Mutating a nanobody against a DUF5615 family PIN-like protein

The target, a DUF5615 family PIN-like protein from Hyphomicrobiales: MRFLVDAQLPTAVARWISSRGHDAVHVSDLHLQDASDSVIWDLALRESAVIVSKDQDFADRRSRVKMGPQVVWIRIRNSRKAALLARLAEIFTEVEESLLAGETIITAR

The starting nanobody: EVQLVESGGGLVQAGGSLRLSCVASGIVGLVSSAAWYRQPPGNERDWVATIWANRSYWADSVKGRFTVSRDNAKNTLYLQMNSLEPEDTATYYCWDSNLIIWGQGTLVTVSS

Modelled complex:
């Protein structure tokens, strides 16, 4: 699957998702770290990429429209990079299953 | 073990063209997000271009003059450089964001 990781998450999240056999990039890899949410949304839609973000705004936007990119909303409260990755490792199989089932908004806690 | 090897650099006159290649060894058909960077003499490494999925991204300084592409069958990334300027003189590096590795670089010198 293709993933687009928002600027508020560490680049290590994109690297970790790719290590599971996916195609993940961080917005800074494309030099889009200062781009608006609309630019990120349109890119994800064009490339059939899942948005991964800590910000509720992408999930809210997805809930208001019938068509758009799938959104993984990260609600893991620990700010340390290693703890975030460890928690993602515990739950990401369920995230992958929800995405494959066609769920539009996946909350990762 | 995976290595990235750049080639195709050299001396070229201003207004000329070069095509750089970057071959990934040890892994076939792997390149998710790949980029070209350059380091001018005495300066920091600057982003040049990235290719991801069906899109390419360029620094403003090279937009319209450079084209990035790849050939998955050859596990090769290309940088086509046209309308070269002396300011393009640098060591050019390829980079893979998923492997987090750099090549050794290839020198491009553009004479006026």
């Amino acid at each position: 699957m293709r993933f687009l990781v928002d600027a508020q998450l560490p680049t290590a999240v994109a690297r970790w998702i790719s290590s599971r056999g996916h195609d993940a990039v961080h917005v800074s890899d494309l030099h889009l770290q200062d781009a608006s949410d609309s630019v990120i949304w349109d890119l994800a839609l064009r490339e059939s990429a899942v948005i991964v973000s800590k910000d509720q705004d992408f999930a809210d936007r997805r809930s208001r429209v019938k068509m758009g990119p799938q959104v993984v909303w990260i609600r893991i409260r620990n700010s340390r990079k290693a703890a975030l990755l460890a928690r993602l490792a515990e739950i990401f199989t369920e995230v992958e299953e929800s995405l494959l089932a066609g769920e539009t908004i996946i909350t990762a806690r | 073990e995976v290595q990235l090897v750049e080639s195709g650099g050299g001396l070229v006159q201003a207004g000329g063209s070069l095509r750089l290649s970057c071959v990934a060894s040890g892994i076939v058909g792997l390149v998710s997000s790949a980029a070209w960077y350059r380091q001018p003499p005495g300066n920091e490494r600057d982003w040049v271009a990235t290719i991801w999925a069906n899109r390419s991204y360029w620094a403003d300084s090279v937009k319209g003059r450079f084209t990035v592409s790849r050939d998955n069958a050859k596990n090769t990334l290309y940088l086509q450089m046209n309308s070269l300027e002396p300011e393009d003189t640098a060591t050019y590096y390829c980079w893979d964001s998923n492997l987090i590795i750099w090549g050794q670089g290839t020198l491009v010198t553009v004479s006026s």

Residues are numbered sequentially along each chain, not by an antibody scheme. The site on the target combined strand residues (Arg2, Phe3, Leu4, Asp23, Val25) with helical ones (Arg15, Ser18, Asp29, Leu30, Leu43, Arg46, Glu47) and His31 in a loop. At the start, the nanobody's CDR2 lay across the strands and reached Glu47, CDR1 touched Asp23, CDR3 met Arg15 and Ser18, and framework Trp47 rested on His31.

All structures and binding effects described here are computed predictions, not experimental findings. Each round mutated the baseline, meaning the best design so far, and was compared with it.

Round 1. The nanobody received tryptophan in place of Ser32 in CDR1 and proline in place of Arg55 in CDR2. Ser32 had hydrogen-bonded to the target's Asp23, while Arg55 lay against Glu47 and the like-charged Arg46. Predicted affinity was far lower, with no reliable bound arrangement, and both mutations were dropped. Tryptophan may have been too bulky, or proline may have distorted the loop, but their effects could not be separated.

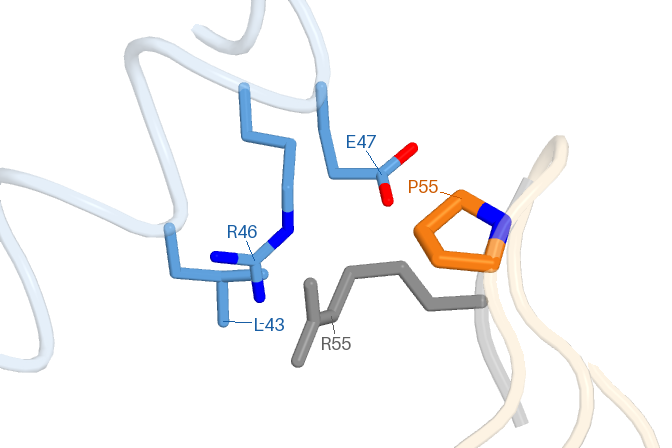
Proline in place of Arg55 near the target's Leu43, Arg46 and Glu47, with the old side chain gray, the new one orange and target residues blue. Throughout, dashed lines are the polar contacts of just the one model drawn; the discussion ignores those that don't recur across predictions.

Round 2. Isoleucine was tried in place of Ser97, a CDR3 residue whose backbone hydrogen-bonded to the target's Arg15. Predicted affinity was essentially unchanged, so serine stayed. Isoleucine kept that bond and leaned on the target's Asp29, but a hydrocarbon chain probably gained little from touching a charged residue.

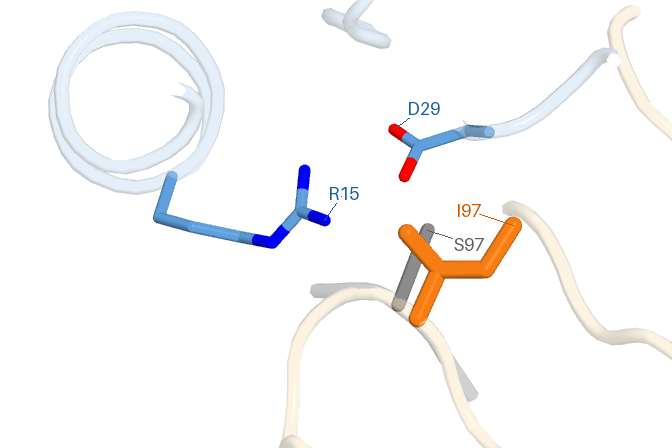
Isoleucine in place of Ser97, with the target's Arg15 and Asp29.

Round 3. Serine went in place of Arg55, beside the target's Arg46 and Glu47, and proline in place of Ser97, the backbone partner of Arg15. The pair was predicted to improve binding and entered the baseline. Ser55 hydrogen-bonded to both Arg46 and Glu47, while Pro97 kept the Arg15 bond and touched Asp29. The nanobody's Trp52 and Tyr57 also widened their contacts. Relief of the repulsion between arginines and a stiffer CDR3 were both plausible contributors.

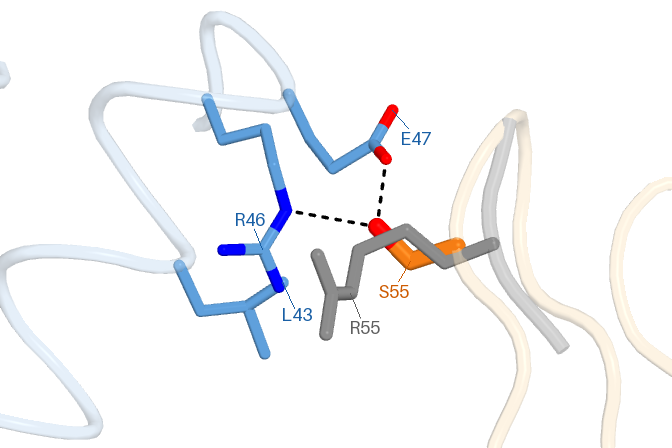
Serine in place of Arg55, with the target's Leu43, Arg46 and Glu47.

Round 4. This round put glutamate in place of Ser55, which bonded to the target's Arg46 and Glu47, and tryptophan in place of Ile100, a CDR3 residue by then without a lasting contact. Predicted affinity was lower, and neither was kept. Glu55 formed a salt bridge with Arg46 but sat close to the negative Glu47, and Trp100 only grazed Arg15. With opposite charges side by side on the target, a charged residue at 55 probably could not attract one without repelling the other, though the tryptophan may also have mattered.

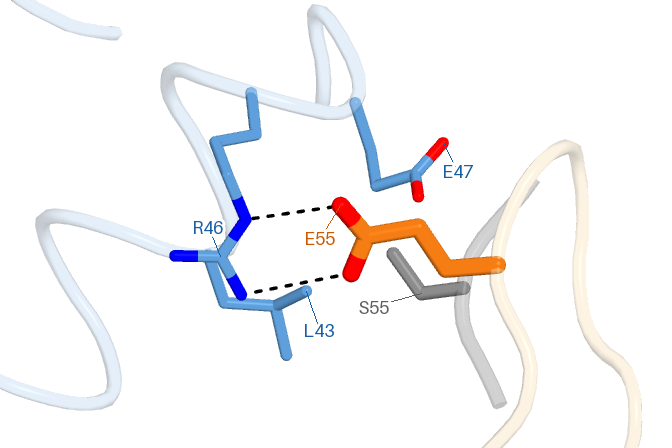
Glutamate in place of Ser55, with the target's Leu43, Arg46 and Glu47.

Round 5. Aspartate was placed in CDR1 in place of Ser32, the hydrogen-bond partner of the target's Asp23. The mutation was predicted to impair binding and was discarded. The bond disappeared and the two aspartates lay against each other, so a favorable polar pairing had likely become a repulsive one.

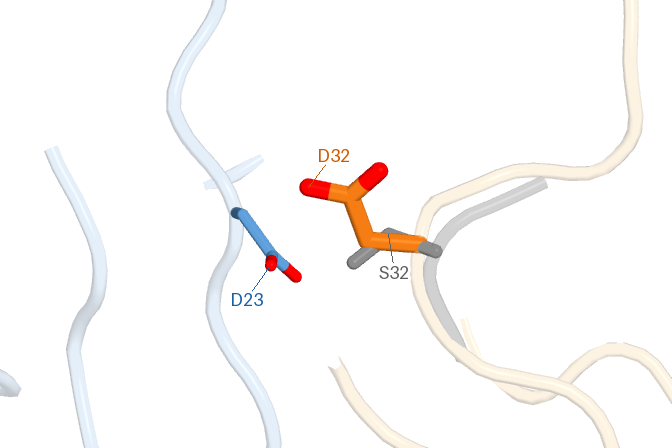
Aspartate in place of Ser32, with the target's Asp23.

Round 6. Next came isoleucine in place of Trp52. This CDR2 residue had covered the target's Arg2, Phe3, Leu4, Val25, Leu30, Leu43, Glu47 and Ala49 and hydrogen-bonded to Asp23. Predicted affinity fell sharply, no credible complex emerged, and tryptophan stayed. Isoleucine is hydrophobic too, but it presumably could not fill the space of the broad indole ring, and its side chain offers no hydrogen-bond donor.

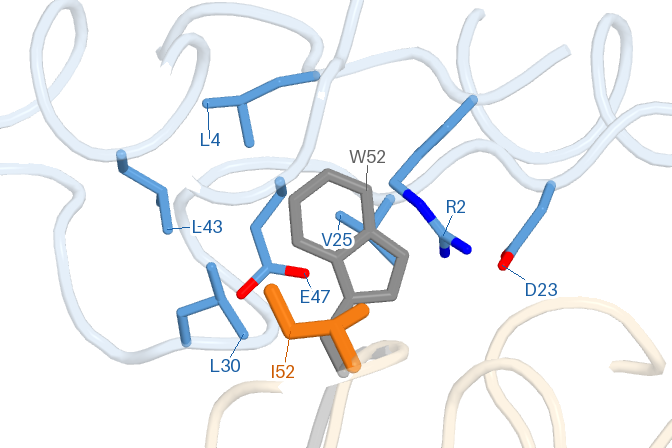
Isoleucine in place of Trp52, with target residues including Arg2, Leu4, Asp23, Val25 and Leu30.

Round 7. The mutation was aspartate in place of Ile100, which had no persistent contact with the target. Predicted affinity was higher, and Asp100 joined the baseline. It made no persistent contact either, so the contacts did not explain the gain. A longer-range attraction to the target's Arg15 was one possibility.

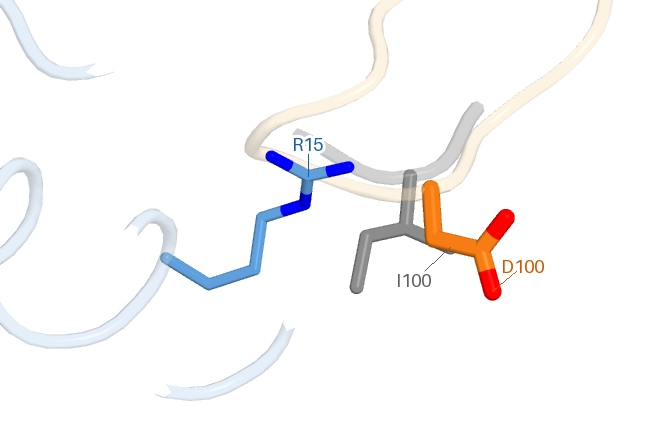
Aspartate in place of Ile100, with the target's Arg15.

Round 8. Serine was introduced in place of Ala53 in CDR2, along with lysine in place of Pro97. Ala53 had rested on the target's Arg2, and Pro97 had touched Asp29 and bonded through its backbone to Arg15. Together the mutations were predicted to impair binding severely, and they were set aside. Ser53 added a hydrogen bond to Glu47, while Lys97 still touched Asp29 but lost the Arg15 bond. That loss suggested trouble in CDR3, although this round alone could not establish it.

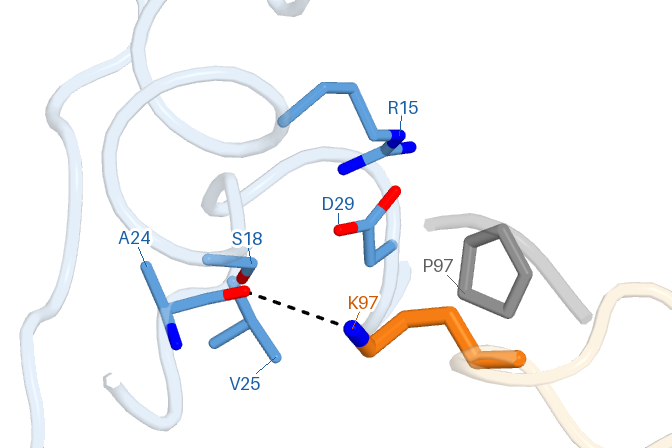
Lysine in place of Pro97, with the target's Arg15, Ser18, Ala24, Val25 and Asp29.

Round 9. Lysine in place of Pro97, next to the target's Arg15 and Asp29, was then tested alone. Predicted affinity was again much lower, so proline remained. Lys97 kept the backbone bond this time, lay along Arg15, Val25 and Asp29, and bonded to the backbone of Ala24. Elsewhere, the nanobody's Ser32 lost its bond to Asp23 and Trp52 lost touch with Leu43. A long, positive side chain near Arg15 seemed to unsettle the surrounding interface despite making more contacts of its own.

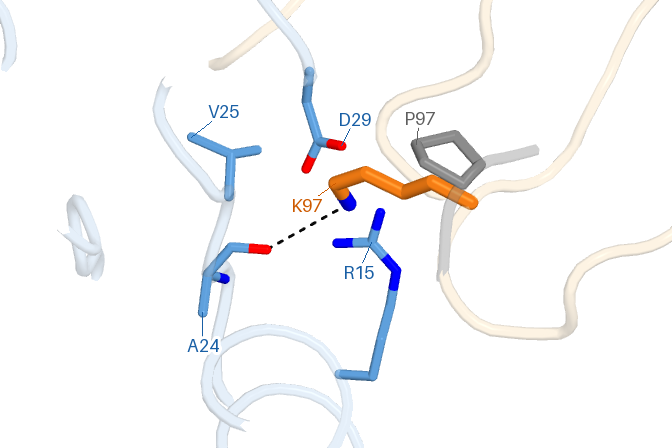
Lysine in place of Pro97, with the target's Arg15, Ala24, Val25 and Asp29.

Round 10. CDR2 received arginine in place of Trp52 and phenylalanine in place of Tyr57. Trp52 had spanned the target's hydrophobic patch and bonded to Asp23, and Tyr57 had rested on Leu30. The model predicted far weaker binding and could not place the nanobody with confidence, so the baseline stood. Given round 6, losing tryptophan was the likelier cause, especially with a positive charge introduced near the target's Arg2, but the phenylalanine was not tested separately.

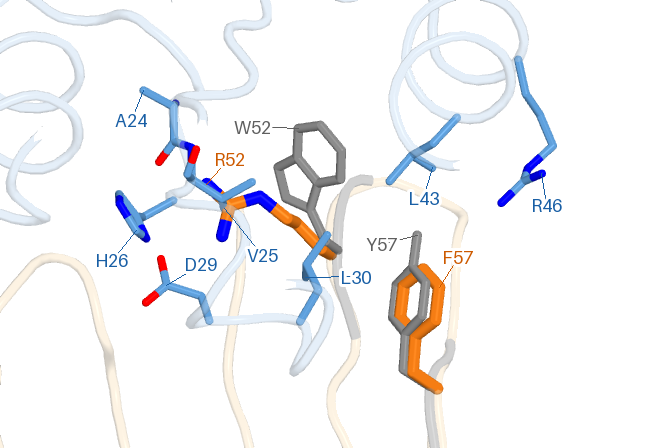
Arginine in place of Trp52 and phenylalanine in place of Tyr57, laid onto the earlier design's pose, with target residues including Val25, Asp29, Leu30 and Leu43.

Round 11. Valine went in place of Ser33, a CDR1 residue that only brushed the target's Val25, and serine in place of Ala53, which lay on Arg2. Predicted affinity stayed about level, and neither was carried forward. Val33 settled against Val25, and Ser53 hydrogen-bonded to Arg2 and Glu47. Those bonds may merely have replaced bonds to water.

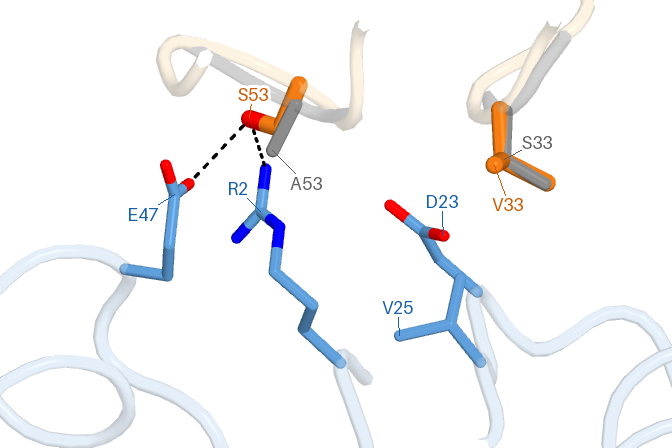
Serine in place of Ala53 and valine in place of Ser33, with the target's Arg2, Asp23, Val25 and Glu47.

Round 12. Four mutations came together: leucine in place of Ser33, aspartate in place of Ala53, glutamate in place of Asn54 and valine in place of Tyr57. The old residues had, respectively, grazed the target's Val25, rested on Arg2, hydrogen-bonded to Glu47 and lain against Leu30. The set was predicted to improve binding and became the baseline. Leu33 reached both Val25 and Asp29, and Asp53 formed a salt bridge with Arg2 despite the nearby Glu47. Glu54 retained only the backbone bond to Glu47, and Val57 still met Leu30. Fuller packing and the salt bridge were plausible reasons, but no single mutation could be credited.

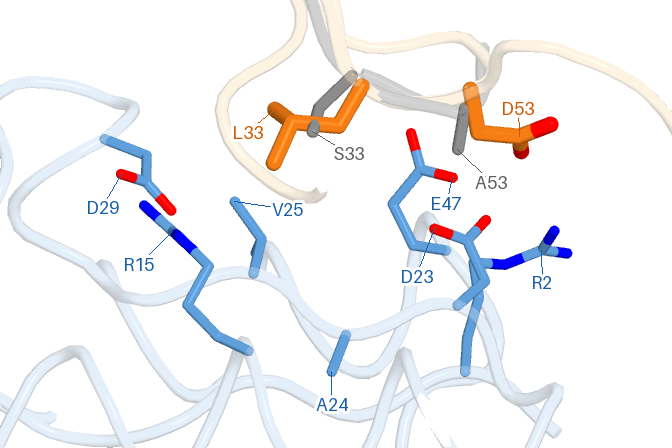
Aspartate in place of Ala53 and leucine in place of Ser33, with target residues including Arg2, Val25, Asp29 and Glu47.

Round 13. Threonine was tried in place of Ser55, which bonded to the target's Glu47 through both backbone and side chain. Predicted affinity rose, and threonine was kept. Thr55 preserved both kinds of bond and also touched the target's Leu43. Its extra methyl group probably supplied hydrophobic contact without sacrificing the hydroxyl or adding a charge.

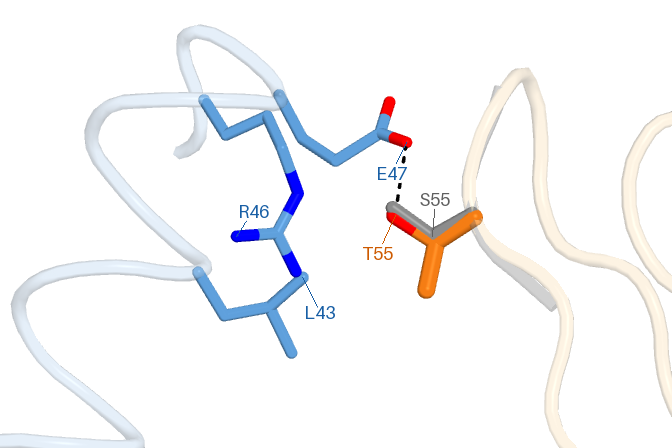
Threonine in place of Ser55, with the target's Leu43, Arg46 and Glu47.

Round 14. Lysine in place of Pro97, whose backbone still bonded to the target's Arg15, was tried on the updated baseline. It was predicted to impair binding greatly and was rejected. Lys97 reached Val25 and the backbone of Ala24, but the Arg15 bond vanished, as did the bond from the nanobody's Asn98 to Ser18. Since serine, isoleucine and proline had all been tolerated here, lysine's charge or length was the likely problem.

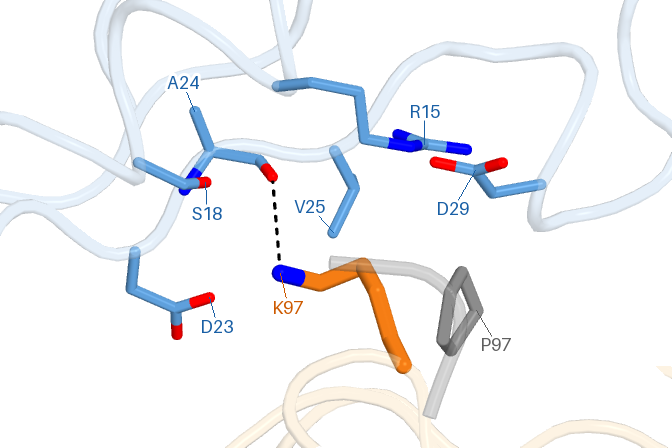
Lysine in place of Pro97, with target residues including Arg15, Ser18, Ala24 and Val25.

Round 15. Phenylalanine went in place of Trp52, which lay across the target's Arg2, Phe3, Leu4, Val25, Leu30 and Glu47 and bonded to Asp23. Predicted affinity was lower, so tryptophan was retained. Phe52 touched only Arg2, Asp23 and Val25 and made no hydrogen bond. An aromatic ring apparently preserved more than isoleucine had, but lacked the indole's reach and its NH group.

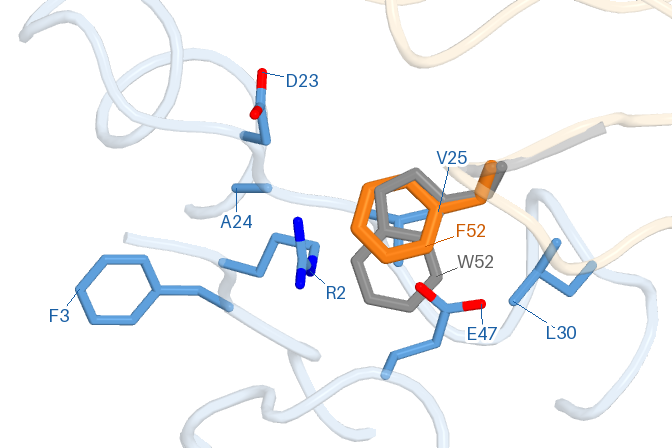
Phenylalanine in place of Trp52, with target residues including Arg2, Phe3, Asp23, Val25 and Leu30.

Round 16. The mutations were histidine in place of Val57, which rested on the target's Leu30, and phenylalanine in place of Trp58, a CDR2 residue with no regular target contact. The pair was predicted to impair binding and was not adopted. His57 touched the target's Leu30 and Leu32, while Phe58 stayed clear of the interface. Polar histidine may have suited the leucines poorly, or Trp58 may have supported the loop, but the contacts did not settle the matter.

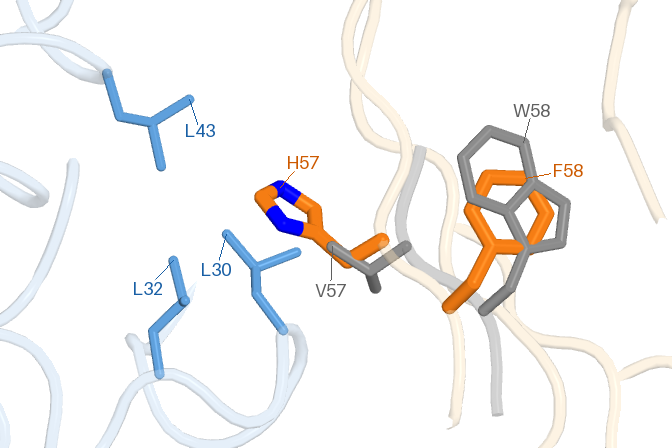
Histidine in place of Val57 and phenylalanine in place of Trp58, with the target's Leu30, Leu32 and Leu43.

Round 17. Serine was put in place of Val31, a CDR1 residue that did not consistently touch the target. Predicted affinity dropped, and valine stayed. Ser31 made no lasting contact either, although the nanobody's Trp52 lost touch with Phe3 and Thr55 gained a bond to Arg46. The effect was probably indirect, perhaps through the shape of CDR1.

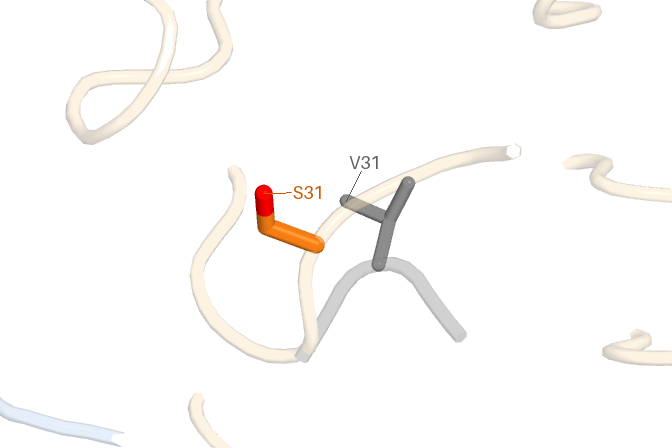
Serine in place of Val31, with no target residue close enough to be drawn.

The best design overall was the baseline from round 13, carrying Leu33, Asp53, Glu54, Thr55, Val57, Pro97 and Asp100. Its predicted affinity was far higher than that of the starting nanobody, and its interface was modelled with confidence.

The final sequence: EVQLVESGGGLVQAGGSLRLSCVASGIVGLVSLAAWYRQPPGNERDWVATIWDETSVWADSVKGRFTVSRDNAKNTLYLQMNSLEPEDTATYYCWDPNLDIWGQGTLVTVSS

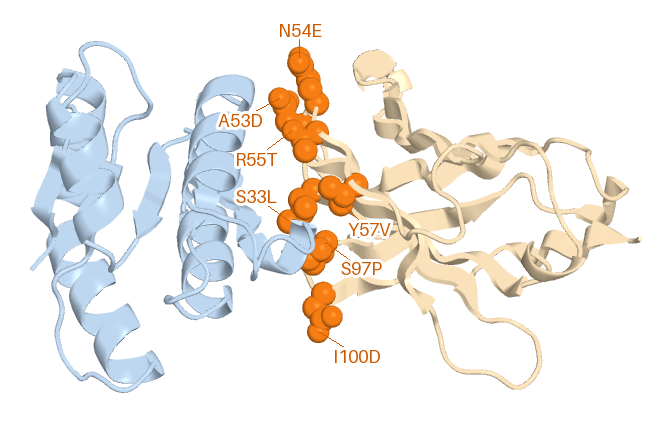
The whole final complex, with the target pale blue, the nanobody pale orange and the side chains that differ from the start as orange spheres.

Against this target, the predictions favor tryptophan at nanobody position 52 above all, covering the patch around Leu4, Val25 and Leu30 while bonding to Asp23. They favor serine at 32 as another partner for Asp23, and a small, neutral hydroxyl residue at 55, best of all threonine, to bond to Glu47 and reach Leu43. In CDR3, they favor keeping the backbone bond from position 97 to Arg15, as proline did, and the bond from Asn98 to Ser18. Leucine at 33 against Val25, aspartate at 53 against Arg2, glutamate at 54 and valine at 57 against Leu30 are supported only as a group. Away from direct contact, the predictions prefer valine at 31 and aspartate at 100.

They argue against replacing Trp52, against aspartate at 32 facing the target's Asp23, against lysine at 97 near Arg15 and, less firmly, against either charge at 55 beside Arg46 and Glu47. A new contact is a gain worth pursuing only when its chemistry suits the neighboring residues and it leaves these anchors in place.